# Shaping a minibinder against a bacterial serine hydrolase

The starting design was a helical minibinder of 92 residues, modelled against a serine hydrolase from Gammaproteobacteria. It had no reliable position on the target, so none of its contacts could be trusted. All structures and outcomes here were computed, and none was confirmed by experiment.

Target sequence: MTRGVAKRVLMIWLLAAGYHSTAAQVPLQDLSHELMVGQHPGIEAMVIHQQGRVVTAAVSFGIDEELPDLRSVTKSVTALLVGIALDQGSLRSVDQPVAELLPAYARAFERDPRKTRITIADLLTMRSGLDCDDWNPKSPGHEDKMYRKRDWVRFWISQALVSEPGSRFSYCTGNAIALGLIIKQATGRSVDEFAAVELFEPLGIHTARWARWNRGREIDSGGHLRLHPESLARIGDLVGAAGQYSDKQLISSSWIDQMTQIRTSIPGMSQSYGYLWWLDQTTRPELPKTRLLMAWGNGGSYLFVLPELQASVAFVGNRYNRPDAREPMLWMRDRILPALAPTTDSDR

Starting binder: MDEEAKDLLFKFFRRLLRLMKRMFRLREEYFRNGGDDDDDDFFREFARKMRRYMEEFQFAQAVMFSFMKEYGIDFEEMFKFMDKHFDDDDFE

A model of the two together, with the target as the first chain:
């Protein structure tokens, strides 16, 4: 590239790419500015889409080539992959016993045949019945104990069955790890390959990194997926459009509907749970009921999907196990939702 | 343009120029190593890397446009700023 030509090419490229974003409302511009000037150092990026267009995007500088760790947002992506496997007929039904799809672990099911009643739906709803609770540090199946093992699924299925499958919510990362092996068994492809071909490439997502377990042989479908923030927002657009992206149906609308139905209420929380997705709705009396679908990760990483507003809001954070990791939830309620909600004549 | 806007814009241009430099190096490497040959694996790897950089460019562009709207900066002002504060050595 000769002197001065690279600058001209960049400026021509910026001009030729045009203006892809919709004008942001002033409150969203303020939040973007706050991020860019470093007022919120725990939040590395924010991307807001509405009607398939970028409304605003901001970074804290320093996130250039590093893919952010989305933590438990990964579980919600795994739910999309289960749906694609069901749509393809590779999985028969969410009511299918997981024992049929975990043949390497047959001895665990032989030792306690009651575990043969655990279904795919029980994993998706966090109701396996196994003694695993990531919210209780004393739980024998806690994810921190699982991470220290070579074989995470063997650790997970070896836990005692302490309730009937399907009867009791207990947040357990092992459930989502097991779904990764189930997808692999059903499709013949590892989760990363299946996701790349069936989900990421159709969304224009070409940069993704999965964590691994079992000496690198298996994919961590429960946590530590790394995606670019814009990629996360595109996943939100897919979900908010009932499985459509551009002119293609990537995931059946019936799966998106089933995935985002309330399956359990959680005591002490306003959010409910679907198939590895958190579910809430607006409480603002001046608005129609507006569903808030969430992929929620430790450290301040979120994907918020507002189907009735045709909006997706992606945050990437780095405040693991810290109270200020909840800031995006507050901003969603107090700043973002009010700015994205339609203005009616009754609001004047 | 205020000093905060100038500082952020400078940081943004350095990021975009570095990313553009990587794309040009990848393209040069591809054609230097016989990119027109029948090696489908070589072309697929080049295309994969190029799509990754284009994805990063699109995101950086979205952030730039949001920034421009915040500070009321048009493309002419951006070009004048880039021409004043960067030269070809900033592509290194």
């Amino acid at each position: 590239m000769t002197r001065g030509v690279a600058k001209r090419v960049l400026m021509i490229w910026l001009l030729a790419a045009g203006y892809h974003s919709t004008a942001a409302q002033v409150p969203l511009q303020d939040l973007s500015h706050e991020l860019m000037v470093g007022q919120h150092p725990g939040i590395e990026a924010m991307v807001i889409h509405q009607q398939g267009r970028v409304v605003t995007a901001a970074v804290s500088f320093g996130i250039d080539e590093e893919l952010p760790d989305l933590r438990s947002v990964t579980k919600s992506v795994t739910a999309l992959l289960v749906g694609i496997a069901l749509d393809q007929g590779s999985l028969r039904s969410v009511d299918q016993p997981v024992a049929e799809l975990l043949p390497a672990y047959a001895r665990a099911f032989e030792r306690d045949p009651r575990k043969t009643r655990i279904t795919i739906a029980d994993l998706l709803t966090m109701r396996s019945g196994l003694d695993c609770d990531d919210w209780n540090p004393k739980s024998p199946g806690h994810e921190d104990k699982m991470y220290r093992k070579r074989d995470w699924v063997r650790f997970w299925i070896s836990q005692a069955l302490v309730s009937e499958p399907g009867s009791r919510f207990s947040y357990c990362t092992g459930n989502a790890i097991a779904l990764g092996l189930i997808i692999k068994q059903a499709t013949g492809r590892s989760v990363d390959e299946f996701a790349a071909v069936e989900l990421f490439e159709p969304l224009g997502i070409h940069t993704a990194r999965w964590a691994r377990w079992n000496r690198g042989r298996e994919i961590d479908s429960g946590g530590h997926l790394r995606l670019h923030p814009e990629s996360l927002a595109r996943i939100g657009d897919l979900v908010g459009a009932a499985g459509q992206y551009s002119d293609k149906q990537l995931i059946s609308s019936s799966w998106i509907d089933q995935m985002t139905q309330i399956r359990t209420s959680i005591p002490g929380m306003s959010q409910s749970y679907g198939y590895l997705w958190w579910l809430d709705q607006t409480t603002r009396p001046e608005l129609p009921k507006t569903r808030l679908l969430m992929a929620w990760g430790n450290g301040g990483s979120y994907l918020f999907v507002l189907p009735e507003l045709q909006a997706s809001v992606a945050f990437v954070g780095n405040r693991y196990n810290r109270p200020d990791a909840r800031e995006p939830m507050l901003w969603m309620r107090d700043r973002i939702l009010p700015a994205l909600a339609p203005t009616t004549d009754s609001d004047r | 343009m205020d000093e905060e806007a100038k500082d952020l814009l400078f940081k943004f241009f350095r990021r975009l120029l570095r990313l553009m430099k990587r794309m040009f190096r990848l393209r040069e490497e591809y054609f230097r190593n016989g990119g027109d040959d029948d090696d489908d694996d070589f072309f697929r790897e080049f295309a994969r890397k190029m799509r990754r950089y284009m994805e990063e460019f699109q995101f950086a562009q979205a952030v730039m446009f949001s920034f421009m709207k915040e500070y009321g900066i048009d493309f002419e002002e951006m070009f004048k700023f880039m021409d004043k504060h960067f030269d070809d050595d900033d592509f290194e």

Each mutant was made from the current lead, the best design up to that point, and compared with it.

## The binder's helical faces

The first mutant carried Arg22Tyr, at a helix 1 position with no established partner. Predicted affinity fell, and the starting design was retained. The mutant also lacked a dependable pose, so contacts offered no explanation.

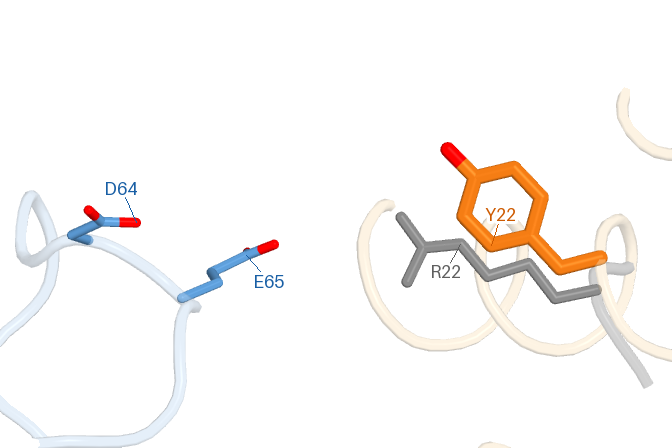
Arg22Tyr near target Asp64 and Glu65, with the old side chain gray, the new one orange and target residues blue. Here and below, any dashes link polar atoms that lie close in one sampled model; some don't hold up in repeat predictions, and the text doesn't count them.

Met20Asn and Arg22Lys in helix 1 were next combined with Phe75Lys in helix 3, all at positions without defined contacts. Predicted binding was about the same, and the placement remained uncertain. None of the three was kept.

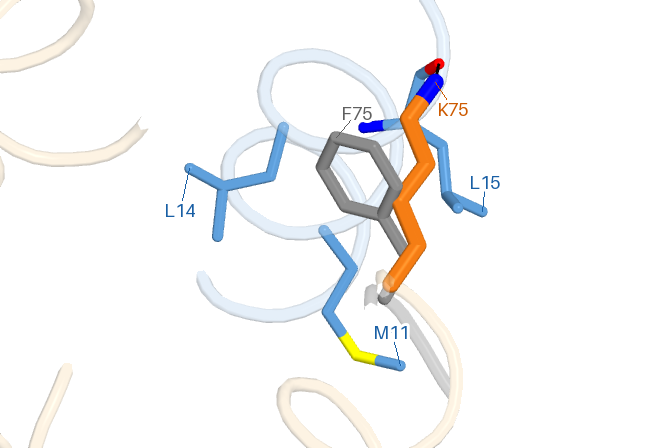
Phe75Lys with target Met11, Leu14 and Leu15.

Ala62Ile enlarged a small helix 2 residue that likewise had no known partner. Predicted affinity rose, and this mutant became the current lead. The binder now adopted a credible pose, with Ile62 against target Val54 and Glu230. The branched hydrocarbon probably filled space that alanine could not reach, helping to seat the helix.

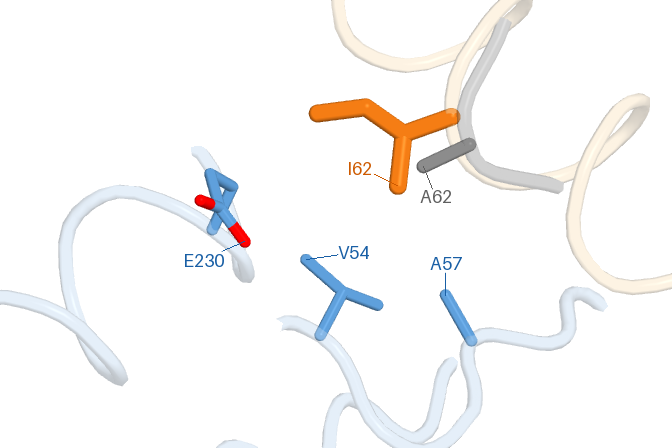
Ala62Ile with target Val54, Ala57 and Glu230.

## The target's N-terminal helix and the surface around its Phe61

Met82Arg, in helix 3, replaced a side chain resting on target Lys7, Leu10 and Met11. Predicted binding was far weaker, and the mutant was discarded. Its pose was no longer well defined. A positive charge was probably ill suited to a largely nonpolar patch whose charged neighbour was also positive.

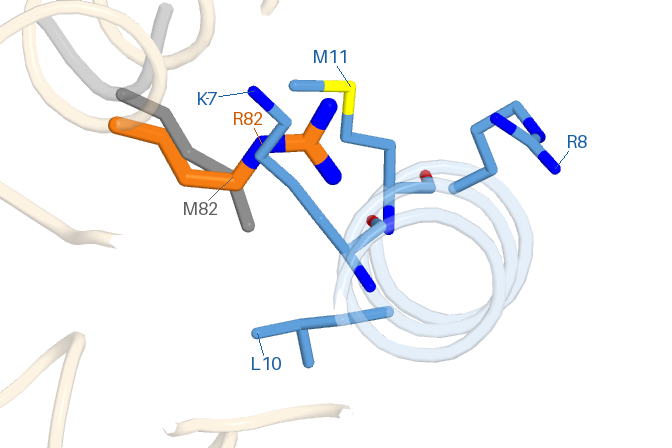
Met82Arg overlaid on the earlier design's pose, with target Lys7, Arg8, Leu10 and Met11.

In helix 1, Lys11Trp altered a residue that lay against target Phe61. Predicted affinity dropped, and lysine stayed. The tryptophan reached target Val59, Phe61 and Gly62, and some packing appeared elsewhere. However, binder Phe12 left target Phe61, binder Ser66 lost its hydrogen bond to target Thr56, and binder Lys69 left target Val26. The bulky ring may have gained its contacts by displacing more useful ones.

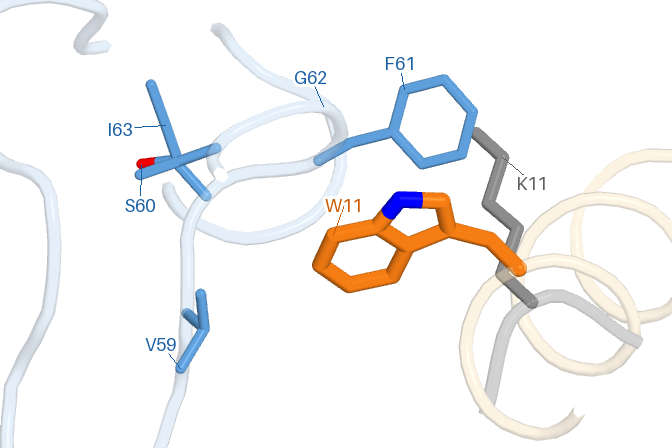
Lys11Trp with target Val59, Phe61 and Gly62.

The next mutant combined Phe12Ser, Gln58Glu and Phe59Thr. Binder Phe12 had covered target Met36 and Phe61, Gln58 had grazed target Arg234, and Phe59 had nestled among target Val47, Val59, Pro229 and Glu230. Predicted affinity fell sharply, and all three were dropped. No reliable pose remained. Replacing two aromatic rings with small polar groups was the likely cause, although this mutant could not separate the substitutions.

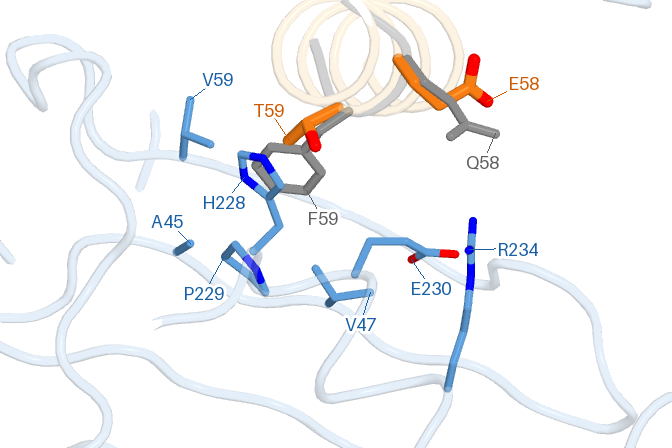
Phe59Thr and Gln58Glu overlaid on the earlier design's pose, with target Val47, Val59, Pro229, Glu230 and Arg234.

Phe24Leu shrank a helix 1 residue that touched target Met1 and Trp13. Predicted binding hardly changed, and the current lead stood. Leucine made no persistent target contact, suggesting that the ring's packing had contributed little.

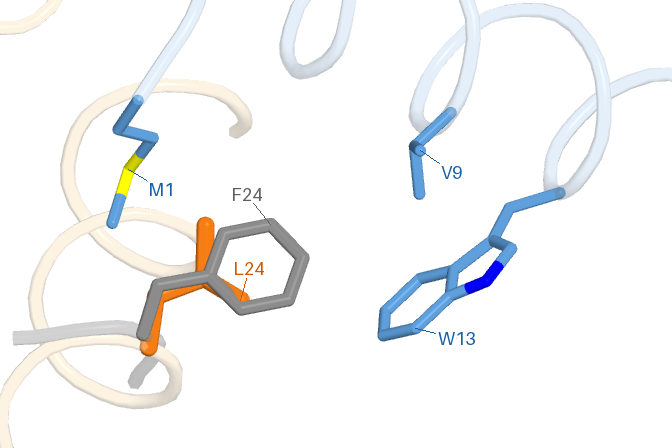
Phe24Leu with target Met1, Val9 and Trp13.

Phe57His changed a helix 2 ring that sat on target Leu10 and Trp13. This time predicted binding was weaker, so phenylalanine remained. Histidine only brushed target Trp13, and the pose shifted: binder Met20 and Met23 left that tryptophan while binder Leu16 and Leu19 moved onto it. The smaller, more polar ring apparently held this hydrophobic surface less well.

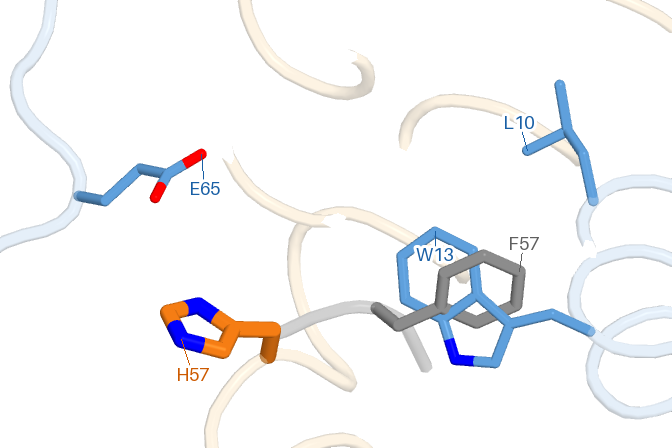
Phe57His with target Leu10, Trp13 and Glu65.

## Polar contacts and neighbouring packing

Glu70Asp shortened an acidic residue at the end of helix 2. The glutamate had packed against target Val26 and Gln29, hydrogen bonded to target Ser32 and Thr56, and used its backbone to bond to Gln29. Predicted affinity rose, making this mutant the current lead. Aspartate retained only the packing on Gln29, and binder Lys69 also lost touch with target Val26. These contacts did not explain the gain.

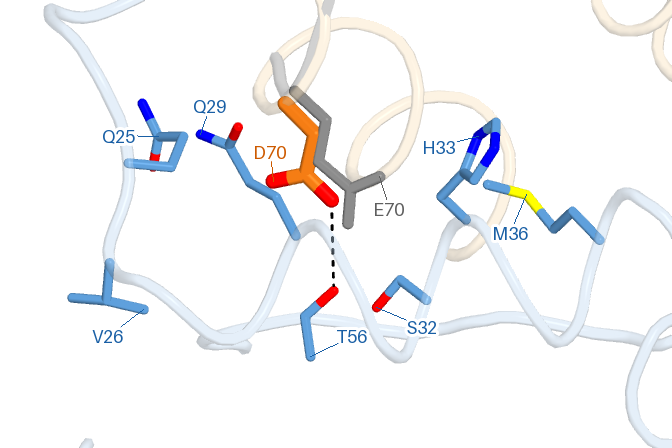
Glu70Asp with target Val26, Gln29, Ser32 and Thr56.

Leu8Val trimmed a helix 1 side chain spanning target Met36 and Phe61. Predicted affinity declined, and leucine was retained. Valine reached only Met36, and new contacts from binder Phe12 and Asp88 evidently did not compensate. The position probably needed leucine's length, and valine's lower preference for helices may also have mattered.

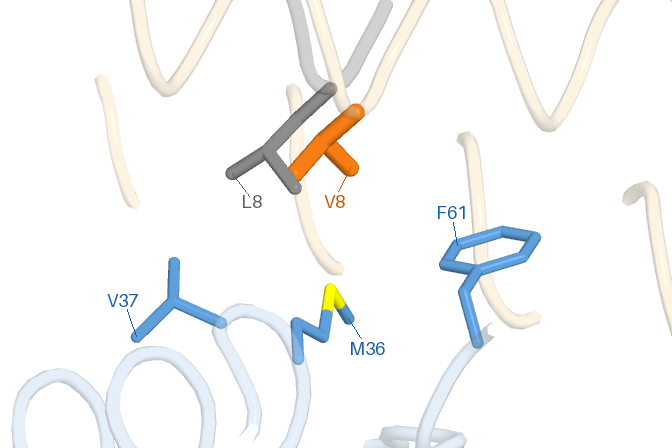
Leu8Val with target Met36, Val37 and Phe61.

Gln58Glu was then tried alone, where the glutamine made only marginal contact with target Arg234. Predicted binding held steady, and the substitution was not adopted. Glutamate formed a salt bridge with Arg234, but the cost of shedding water from both charges may have offset it. This result pointed further toward the two phenylalanines as the source of the loss when Gln58Glu accompanied Phe12Ser and Phe59Thr.

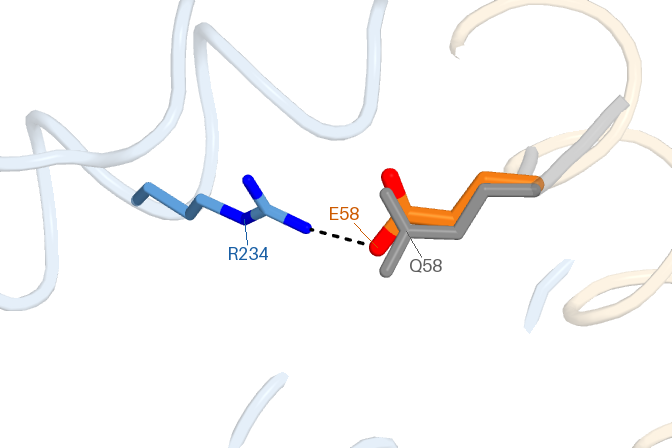
Gln58Glu with target Arg234.

## The loop around target Thr207 and the face around target Trp13

Arg52Glu in helix 2 came together with two loop substitutions, Asp74Ser and Phe91Leu. Binder Arg52 had leaned on target Thr207, Asp74 had no lasting contact, and Phe91 had touched target Ala6. Predicted binding was stronger, and all three entered the current lead. Glu52 kept the Thr207 contact and formed a salt bridge with target Arg209, while neither Ser74 nor Leu91 engaged the target steadily. Along the target's N-terminal helix, binder Phe13 and Leu16 gained contacts as Met78 and Met82 lost some. The charge reversal plausibly helped, but no mutant isolated it.

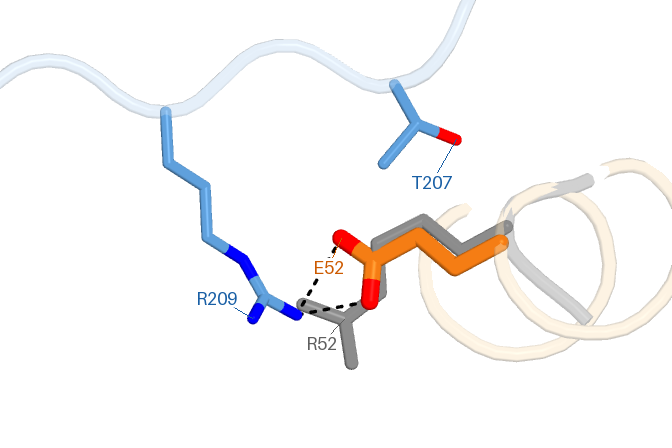
Arg52Glu with target Thr207 and Arg209.

Met20Lys placed a charge in helix 1 where methionine lay across target Ala6, Val9, Leu10 and Trp13. Predicted affinity was essentially unchanged, and the mutant was set aside. Lysine still touched Val9 and Trp13, presumably through its hydrocarbon stem. A new salt bridge between binder Arg18 and target Glu65 may have balanced the packing lost here and at binder Phe13 and Leu16.

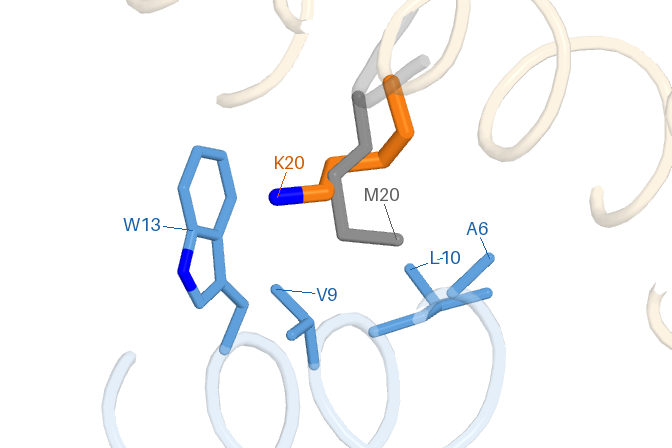
Met20Lys with target Ala6, Val9, Leu10 and Trp13.

Glu55Asp shortened a helix 2 residue that packed against target His206 and Thr207, hydrogen bonding to the backbone of both and to the threonine side chain. Predicted affinity increased, and the substitution was carried forward. Aspartate preserved all these interactions, and binder Lys69 gained contact with target Thr22. A shorter side chain may have made the same bonds while giving up less flexibility.

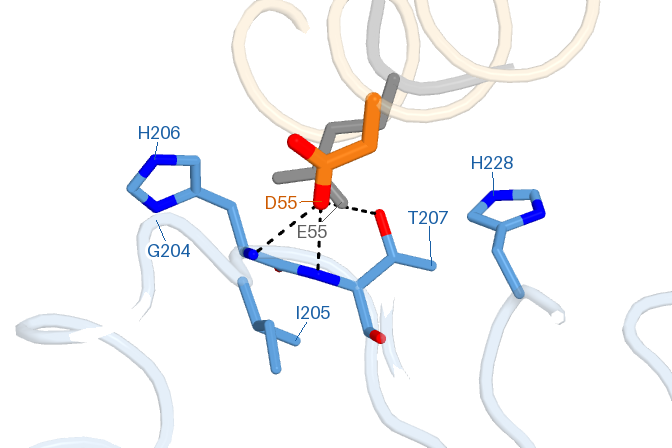
Glu55Asp with target Ile205, His206, Thr207 and His228.

Met20Val returned to the methionine covering target Ala6, Val9, Leu10 and Trp13. No clear difference in predicted binding emerged, so methionine stayed. Valine reached the same residues, while nearby contacts were both gained and lost. Together with the lysine mutant, this suggested a tolerant position.

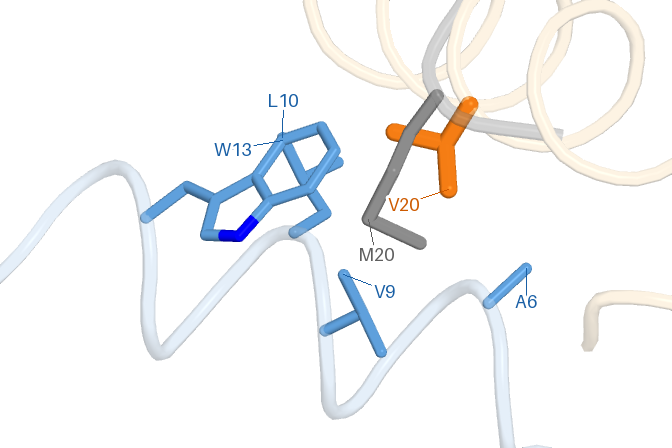
Met20Val with target Ala6, Val9, Leu10 and Trp13.

## The assembled interface

The best design carried Arg52Glu, Glu55Asp, Ala62Ile, Glu70Asp, Asp74Ser and Phe91Leu. Its predicted binding was far stronger than that of the starting design, and its modelled interface was well defined.

Final binder: MDEEAKDLLFKFFRRLLRLMKRMFRLREEYFRNGGDDDDDDFFREFARKMREYMDEFQFAQIVMFSFMKDYGISFEEMFKFMDKHFDDDDLE

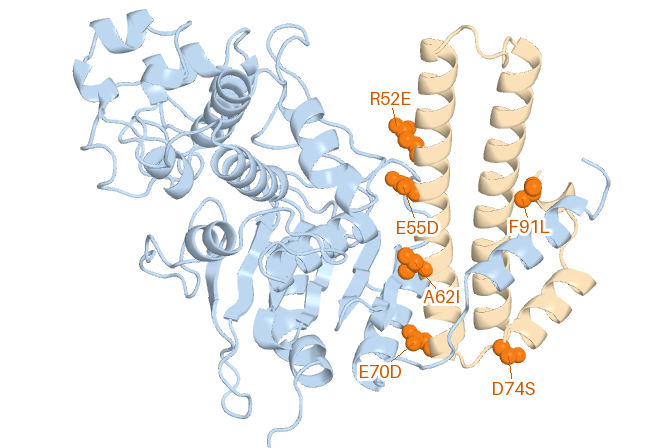
The final complex, with the target pale blue, the binder pale orange and side chains that differ from the start as orange spheres.

The predictions favored hydrophobic coverage of three target surfaces. Binder Ile62 and Phe59 occupied the region around target Val47, Val54 and Pro229. Binder Phe57 and Met82 lay on the N-terminal helix, at target Trp13 and Met11 respectively. Binder Leu8 and Phe12 covered target Met36 and Phe61. Medium or large nonpolar side chains suited these positions, although the two phenylalanines at 12 and 59 were only tested together.

Beside that core, the predictions favored short acidic residues: binder Asp55 at target His206 and Thr207, and binder Asp70 near target Gln29, where the final model also showed hydrogen bonds to target Thr56 and the Ala24 backbone. Binder Glu52 suited target Arg209, though its separate contribution remained unknown. Binder positions 20, 24 and 58 tolerated the changes tried.

The changes to avoid, by these predictions, were a positive charge at binder position 82, a polar ring at 57, a shorter side chain at 8, tryptophan at 11, and small polar residues at both 12 and 59. An added contact or salt bridge did not by itself guarantee stronger predicted binding.